The binder covers a mostly helical patch on a MerR family DNA-binding transcriptional regulator from Micromonosporaceae, where aromatic side chains lie between positively charged arginines.

Target sequence: MDISTEERGLSVGEAAARVGLTTYTLRWYEQEGLVAPVGRDSAGRRRYTESDVNWLVLLTRLRRTGMPVRDMRRYAELARLGDRTLGARRALFEAHRARVLARMAELTEDLEVLDHKIDIYRRAEEEQA

Starting minibinder, 63 residues: SIEFMSPLSLFERFVAENLARVRRALARRGGFRDDDDFDDGIFDVLAREFGEEMERLRRAARQ

Modelled complex:
Amino acid sequence: MDISTEERGLSVGEAAARVGLTTYTLRWYEQEGLVAPVGRDSAGRRRYTESDVNWLVLLTRLRRTGMPVRDMRRYAELARLGDRTLGARRALFEAHRARVLARMAELTEDLEVLDHKIDIYRRAEEEQA
Amino acid sequence: SIEFMSPLSLFERFVAENLARVRRALARRGGFRDDDDFDDGIFDVLAREFGEEMERLRRAARQ
């Protein structure tokens, strides 16, 4: 993004492309309170700041790791209240981190099963040769 | 299953399934001055219909 775009902010389309979402998903985030109301230029068009984009990147990470929308909304509400909610926000992320770690452990176990089956079939194919 | 999909994923699927229909309907109406106004109109219809769909599914699950 060049300096001129950073100073003007991003359009809905530019922001969506930057974070890998559709424009309709960004609008849904706004409607559901997952993002603060996005600023508008003098023509009334949405203008996403770099701070807005960084927030969207964070939401994408939370979503990708399986955070429920209810928890994402609660996080957004807490963040808008400022520094007095730092402890609550940390606790929310600590709970989510624990869930992510548990899921990673499950996936690791599942991968071991897959590796075993792959080895069995590889050996069986070699015996047919 | 559909029951374990997040509302965000369900909305994105709903958009994929319905966008072309809604876009055509709004294009026939006219009156939009730029892409942002047109996209907002499309979004408003999609979001309303999605909300109705989710409420219908919630009622069915309670029965």
């Amino acid at each position: 993004m060049d300096i001129s775009t950073e100073e003007r902010g991003l359009s809905v389309g530019e922001a969506a492309a930057r974070v890998g979402l559709t424009t309709y998903t960004l609008r849904w985030y706004e409607q559901e309170g997952l993002v603060a109301p996005v600023g508008r230029d003098s023509a009334g068009r949405r203008r996403y700041t770099e701070s807005d984009v960084n927030w969207l990147v964070l939401l994408t990470r939370l979503r990708r790791t399986g955070m429920p929308v209810r928890d994402m909304r609660r996080y957004a509400e807490l963040a808008r209240l400022g520094d007095r909610t730092l402890g609550a926000r940390r606790a929310l992320f600590e709970a989510h981190r624990a869930r992510v770690l548990a899921r990673m452990a499950e996936l690791t176990e599942d991968l071991e099963v897959l590796d075993h089956k792959i080895d069995i079939y590889r050996r069986a194919e070699e015996e047919q040769a | 299953s559909i029951e374990f999909m997040s509302p965000l994923s369900l909305f994105e699927r709903f958009v994929a399934e319905n966008l072309a229909r809604v876009r055509r309907a709004l294009a026939r109406r006219g009156g939009f001055r730029d892409d942002d106004d047109f996209d907002d109109g499309i979004f408003d219809v999609l979001a309303r219909e999605f909300g109705e769909e989710m409420e219908r599914l919630r009622r069915a699950a309670r029965q």

Both binder helices rest against the target's Tyr24 and Trp28. On one side, helix 1 reaches target Arg63 and Val69; on the other, helix 2 meets target Arg27, Arg45 and Arg46. All structures and changes in binding described here are computed, not measured. Each variant is made from, and compared with, the best design so far, called the parent.

## Variant 1: p.Asp36Leu

Asp36, in binder helix 2, lies against target Arg45. The p.Asp36Leu mutation is predicted to compromise affinity severely. No reliable bound structure emerges, but a hydrocarbon side chain probably suits this arginine-rich region less well than an acid.

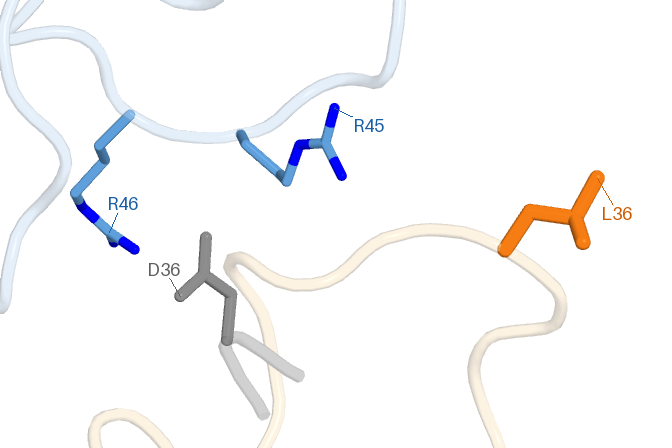
Binder p.Asp36Leu overlaid on the parent's pose, with the old side chain gray, the new one orange, and target Arg45 and Arg46 blue. In every panel, a dashed line is a polar contact in that particular model; some don't hold up in repeat predictions, and the text doesn't count them.

## Variant 2: p.Phe11Val

Phe11, in binder helix 1, touches target Tyr24 and Trp28. With p.Phe11Val in place, predicted binding falls sharply. The binder's placement becomes uncertain; valine is hydrophobic but probably too short to span both rings.

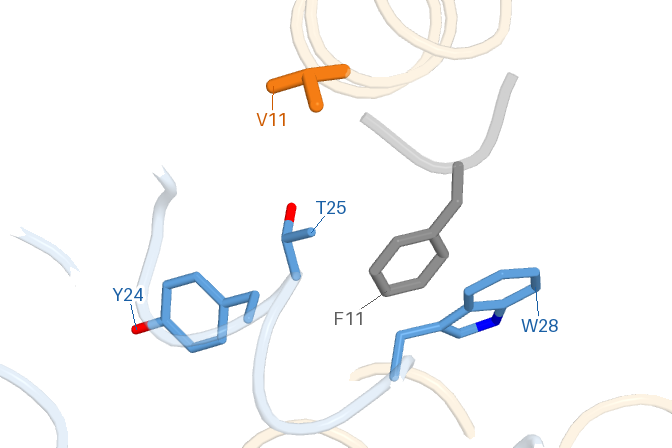
Binder p.Phe11Val on the parent's pose, with target Tyr24, Thr25 and Trp28.

## Variant 3: p.Phe43Val and p.Leu46Val

In binder helix 2, Phe43 contacts target Tyr24, Arg27, Trp28 and Gln31, while Leu46 leans on the same tyrosine. Valine at both positions strongly disfavors modelled binding, and no dependable complex results. Shortening both side chains probably leaves gaps over the aromatic patch, though their separate effects are unknown.

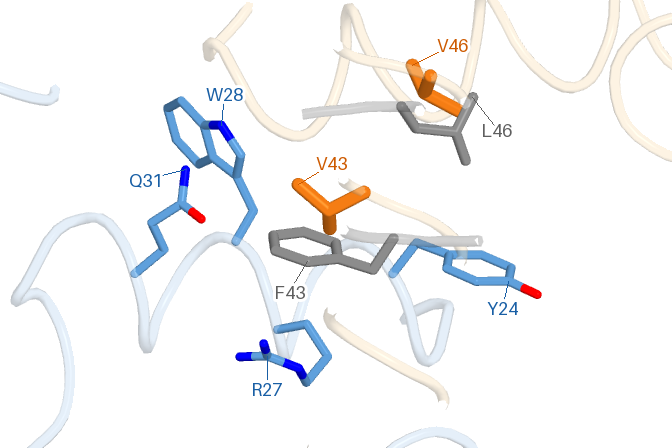
Binder p.Phe43Val and p.Leu46Val on the parent's pose, with target Tyr24, Arg27, Trp28 and Gln31.

## Variant 4: p.Arg23Leu

Arg23, in binder helix 1, forms a hydrogen bond with target Tyr24. Our model estimates that p.Arg23Leu greatly diminishes binding, leaving the bound arrangement unresolved. Leucine is shorter and has no side-chain hydrogen-bond donor, which may explain the loss.

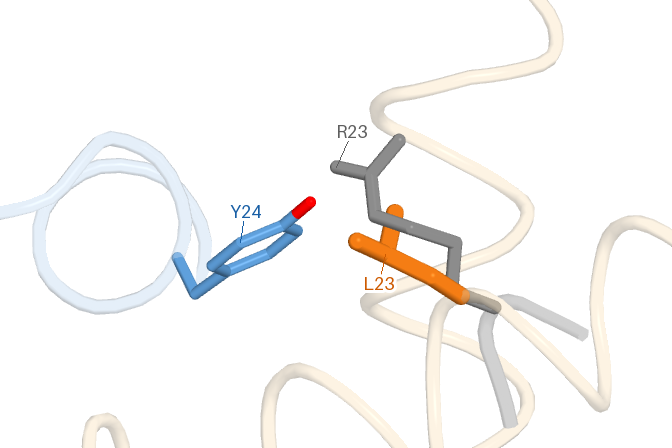
Binder p.Arg23Leu on the parent's pose, with target Tyr24.

## Variant 5: p.Phe43Ala

Alanine replaces binder Phe43, the ring that meets target Tyr24, Arg27, Trp28 and Gln31. The prediction is a large regression from the parent, without a trustworthy binding geometry. A methyl group presumably cannot fill the ring's space, and this single mutation shows that the position matters by itself.

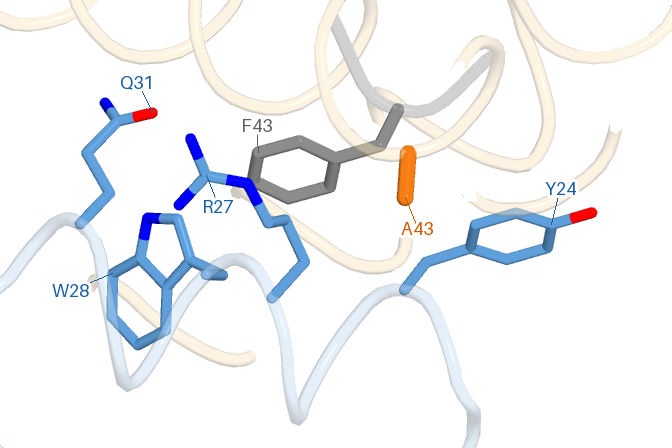
Binder p.Phe43Ala with target Tyr24, Arg27, Trp28 and Gln31.

## Variant 6: p.Ile42Ser

Ile42, in binder helix 2, presses against target Tyr24. The p.Ile42Ser mutation is expected to weaken affinity greatly. The new contacts are uncertain, but small, polar serine probably opens the hydrophobic enclosure around the tyrosine.

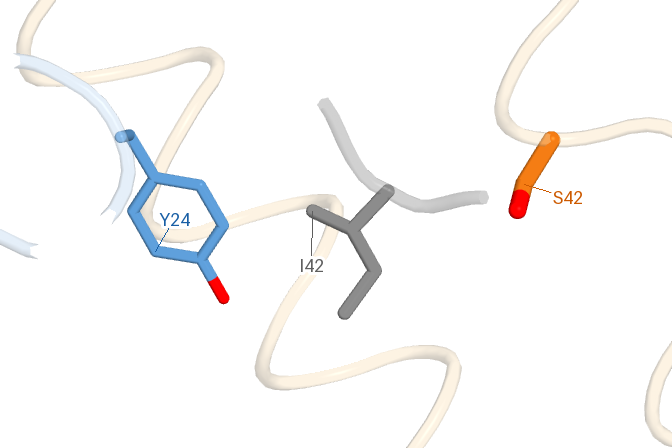
Binder p.Ile42Ser on the parent's pose, with target Tyr24.

## Variant 7: p.Leu8Ala and p.Phe43Ile

Leu8, in binder helix 1, nestles among target Trp28, Tyr29, Arg63 and Val69, while binder Phe43 covers target Tyr24, Trp28 and their neighbors. With alanine and isoleucine in their respective places, computed binding drops steeply and no clear pose remains. Alanine offers less bulk and isoleucine lacks a flat ring, so either could spoil the packing.

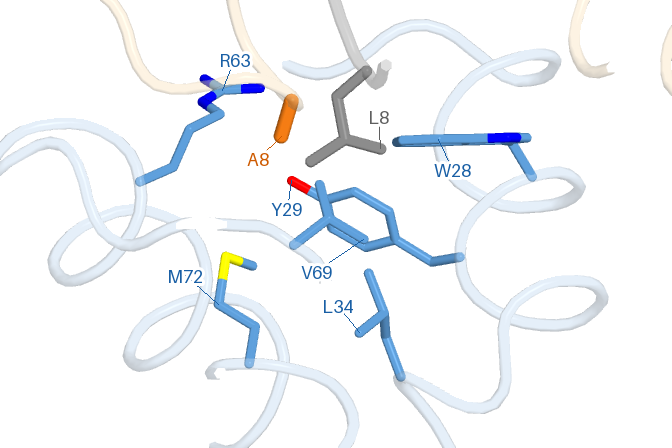
Binder p.Leu8Ala with target Trp28, Tyr29, Leu34, Arg63, Val69 and Met72.

## Variant 8: p.Phe11Thr

Threonine replaces binder Phe11 beside target Tyr24 and Trp28. This mutation strongly disfavors predicted binding, and the binder cannot be placed reliably. Polar threonine and nonpolar valine fare alike, suggesting that the missing ring or their shared branched shape, which helices accommodate poorly, is responsible.

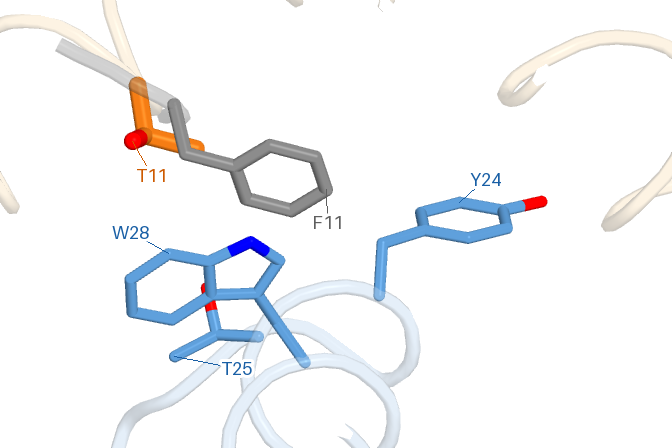
Binder p.Phe11Thr on the parent's pose, with target Tyr24, Thr25 and Trp28.

## Variant 9: p.Ser6Trp and p.Ala47Thr

Binder Ser6 lies in a loop without lasting target contact, and Ala47 in helix 2 only grazes target Gln31. Our model estimates that the two mutations leave binding about the same, so neither is kept.

Binder Trp6 finds no steady partner, and Thr47 still only brushes the glutamine, which probably explains the tolerance. Elsewhere, binder Asp34 gains a salt bridge to target Arg45, and binder Asp36 a salt bridge and backbone hydrogen bond to target Arg27, without evident benefit.

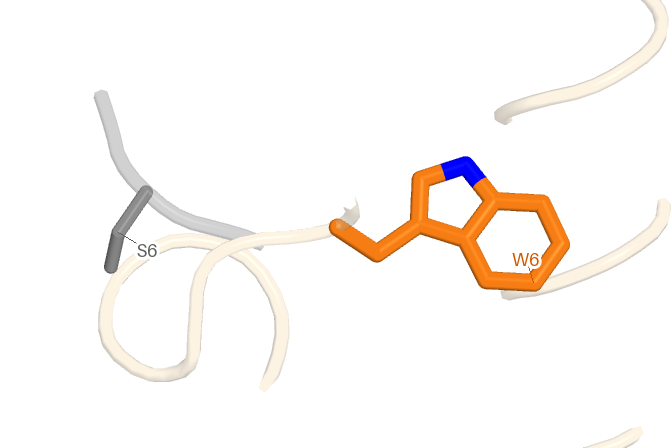
Binder p.Ser6Trp with the parent laid onto the new pose and no target residue near enough to draw.

## Variant 10: p.Asp39Leu and p.Asp40Leu

In binder helix 2, Asp39 hydrogen-bonds to target Tyr24, and Asp40 forms salt bridges with target Arg27 and Arg46. Changing both to leucine gives a major predicted setback from the parent, with no convincing complex. Leucine can make neither kind of bond, the likely cause, although the pair does not reveal which acid matters more.

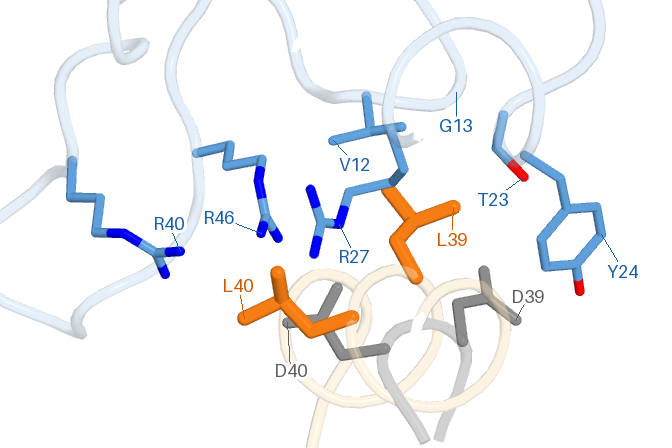
Binder p.Asp39Leu and p.Asp40Leu on the parent's pose, with target residues including Tyr24, Arg27 and Arg46.

## Variant 11: p.Leu8Glu and p.Asp36Ala

Binder Leu8 sits among target Trp28, Tyr29, Arg63 and Val69, and binder Asp36 touches target Arg45. Mutating them to glutamate and alanine, respectively, badly compromises predicted affinity and leaves the pose in doubt. Putting a charge in a largely hydrophobic pocket could be costly, as could removing one beside the arginines.

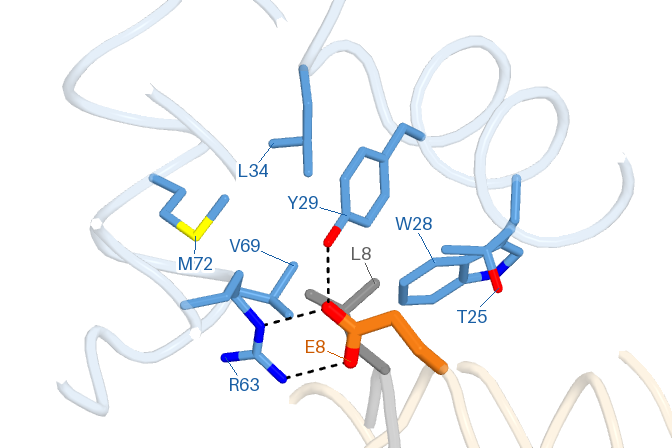
Binder p.Leu8Glu with target residues including Trp28, Tyr29, Arg63 and Val69.

## Variant 12: p.Ser9Asp

Ser9, in binder helix 1, hydrogen-bonds to target Arg63. With p.Ser9Asp in place, predicted binding rises, and this variant becomes the parent.

Binder Asp9 now forms a salt bridge with that arginine, probably strengthening an existing polar contact through charge attraction. Other gains may contribute: binder Leu8 reaches target Leu34, binder Asp34 pairs with target Arg45, and the backbone of binder Asp36 hydrogen-bonds to target Arg27.

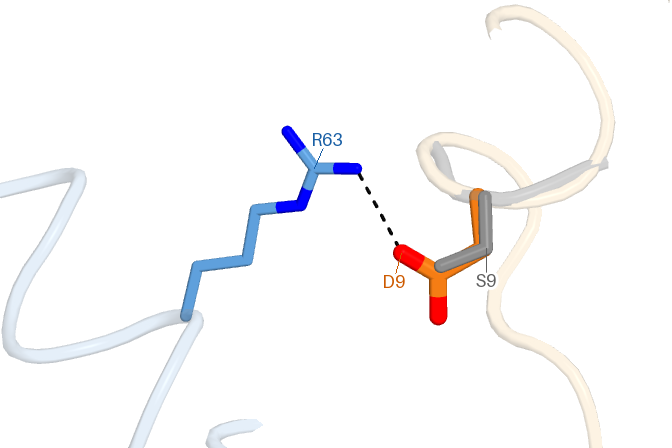
Binder p.Ser9Asp with target Arg63.

## Variant 13: p.Ser6Asp

In this parent, binder Ser6 just skims target Val69. Aspartate at this loop position has a roughly neutral influence on modelled binding, so the parent stays.

Binder Asp6 rests on target Val69 and hydrogen-bonds to its backbone, while binder Pro7 meets target Trp28. Losses may offset these gains: binder Leu8 leaves target Leu34, binder Phe50 leaves target Trp28, and binder Asp36 loses its backbone bond to target Arg27.

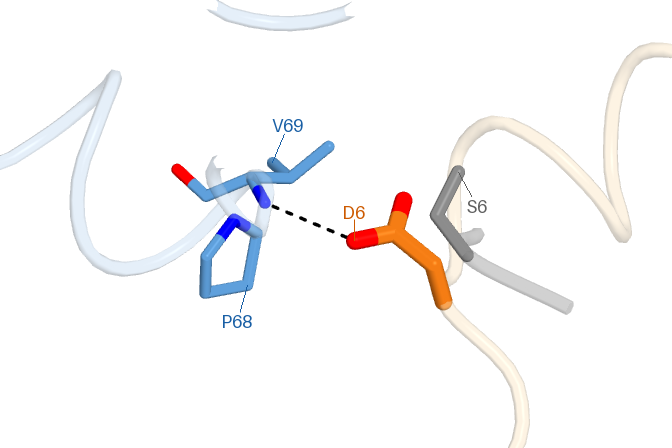
Binder p.Ser6Asp with target Pro68 and Val69.

## Variant 14: p.Asp36Glu

Binder Asp36 touches target Arg45 and bonds through its backbone to target Arg27. Our model estimates that p.Asp36Glu boosts binding, and it joins p.Ser9Asp in the parent.

Glutamate keeps both contacts and adds a salt bridge to target Arg46 and a hydrogen bond to that residue's backbone. Its extra methylene group apparently carries the same negative charge within reach of another partner.

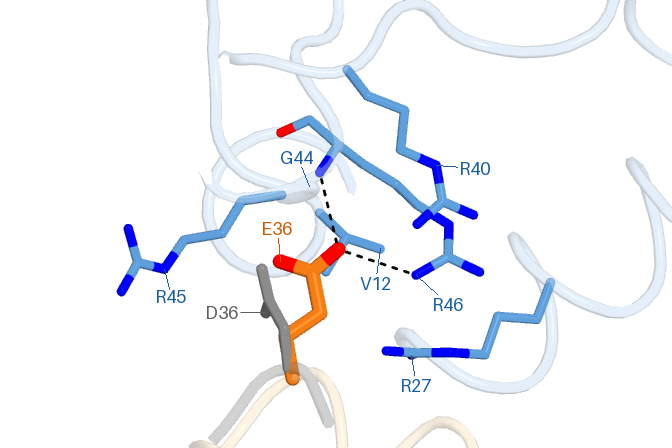
Binder p.Asp36Glu with target residues including Arg27, Arg45 and Arg46.

## Variant 15: p.Phe43Tyr

This mutation adds a hydroxyl to binder Phe43, amid target Tyr24, Arg27, Trp28 and Gln31. The computed outcome is a steep decline from the parent, with no settled pose. The site may lack room or a bonding partner for the hydroxyl, so an aromatic ring alone seems insufficient.

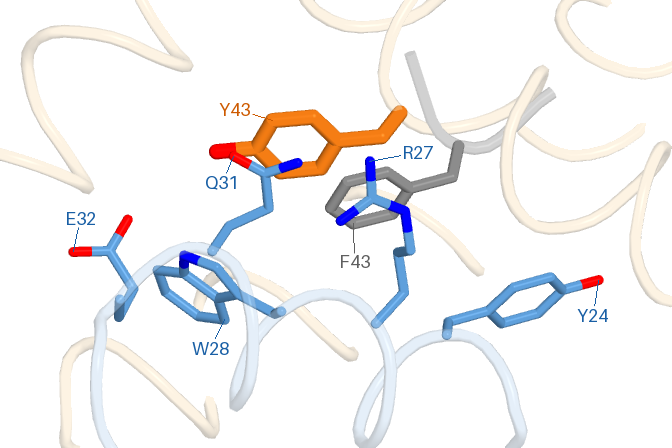
Binder p.Phe43Tyr with target Tyr24, Arg27, Trp28, Gln31 and Glu32.

## Variant 16: p.Glu36Asp and p.Phe43Ile

Binder Glu36, which engages target Arg27, Arg45 and Arg46, returns to aspartate, while binder Phe43 over the aromatic patch becomes isoleucine. Together the mutations are predicted to cut affinity drastically, and the contacts cannot be read with confidence. The first undoes an earlier gain; the second probably adds a packing defect, consistent with the other replacements of this phenylalanine.

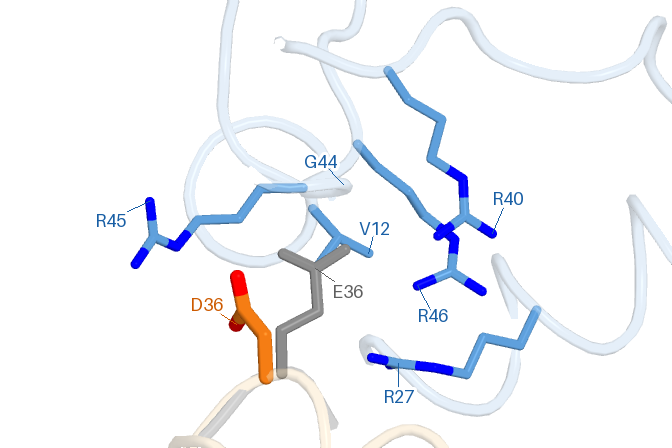
Binder p.Glu36Asp on the parent's pose, with target residues including Arg27, Arg45 and Arg46.

## Variant 17: p.Glu12Gly and p.Leu19Ala

In binder helix 1, Glu12 hydrogen-bonds to target Thr25 and forms a salt bridge with target Arg63, while binder Leu19 touches target Tyr24. With both mutations in place, modelled binding falls far below the parent's.

Neither new residue holds a target contact. Binder Asp39 also loses its grip on target Tyr24, and binder Glu36 its backbone bond to target Arg27, although binder Leu8 gains contact with target Trp28. The lost interactions probably explain the fall, and glycine may loosen the helix, but neither mutation can be singled out.

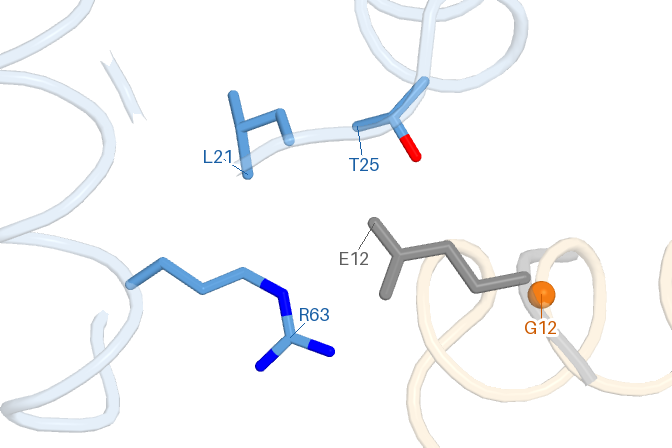
Binder p.Glu12Gly with target Leu21, Thr25 and Arg63.

## Variant 18: p.Ser6Asp and p.Asp44Arg

Neither Ser6 in the binder's loop nor Asp44 in its second helix consistently contacts the target in this parent. Together, p.Ser6Asp and p.Asp44Arg favor predicted binding, and both are carried forward.

Binder Asp6 lies against target Pro68 and Val69 and hydrogen-bonds to the valine's backbone, while binder Arg44 has no steady target partner. Binder Leu8 trades target Leu34 for Trp28, and binder Ala47 loses contact with that tryptophan. The backbone bond may help, but p.Ser6Asp alone is neutral in an earlier parent and p.Asp44Arg is never tested alone, so the contacts do not fully explain the gain.

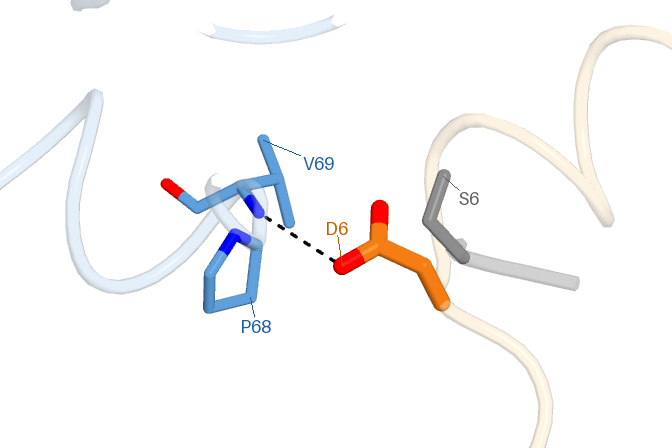
Binder p.Ser6Asp beside target Pro68 and Val69.

## Variant 19: p.Pro7Trp

Pro7, at the start of binder helix 1, rests on target Val69. The p.Pro7Trp mutation heavily compromises computed affinity and is not kept.

Tryptophan contacts target Trp28 instead. Binder Asp6 loses target Pro68 and its bond to the Val69 backbone, and binder Phe11 loses target Tyr24, although binder Leu8 and Ala47 regain target Leu34 and Trp28, respectively. Exchanging rigid proline for a bulky ring probably shifts how this end of the helix sits.

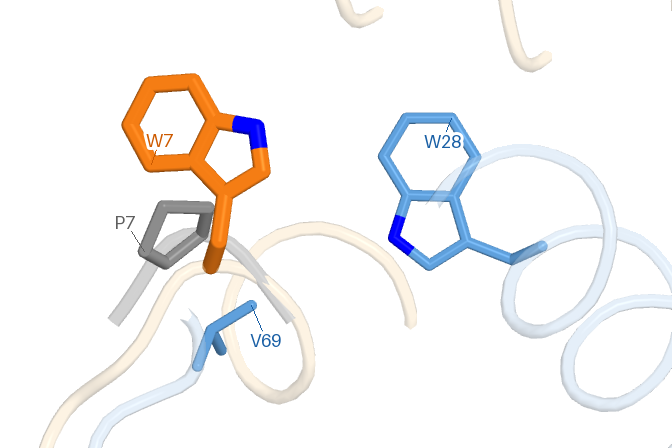
Binder p.Pro7Trp with target Trp28 and Val69.

## What the predictions favor

The best design is variant 18, which carries p.Ser6Asp, p.Ser9Asp, p.Asp36Glu and p.Asp44Arg. It is predicted to bind far better than the start, with a confidently modelled interface.

Final sequence: SIEFMDPLDLFERFVAENLARVRRALARRGGFRDDEDFDDGIFRVLAREFGEEMERLRRAARQ

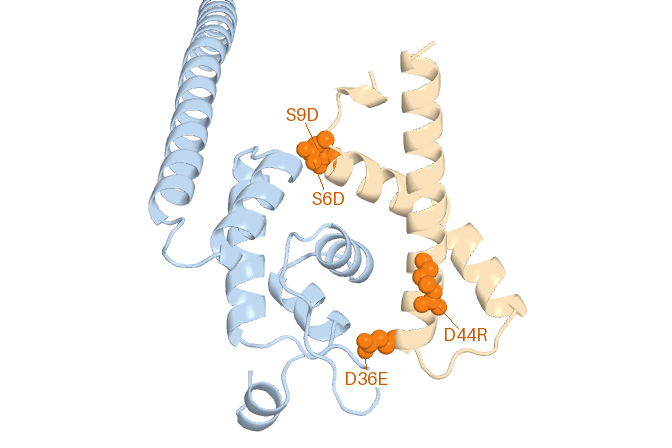
The final complex, with the target pale blue, the binder pale orange, and side chains that differ from the start as orange spheres.

The predictions favor a closely fitted hydrophobic center over target Tyr24 and Trp28, built on binder Phe11, Ile42 and Phe43. Leucines at binder positions 8, 19 and 46 also appear worth keeping, though each is changed only alongside another mutation. Binder Pro7 and Arg23 are each strongly preferred to the one alternative tried.

Around this center, the predictions favor acids facing the target's arginines: binder Asp9 toward target Arg63, and the longer binder Glu36 toward target Arg45 and Arg46. Paired mutations also support keeping binder Glu12, Asp39 and Asp40, while binder Asp6 shows a benefit only in a variant that also has Arg44. The changes to avoid are shrinking the central side chains, making them polar even by a hydroxyl at binder position 43, putting tryptophan at the start of helix 1, and replacing the interface acids with hydrophobic residues.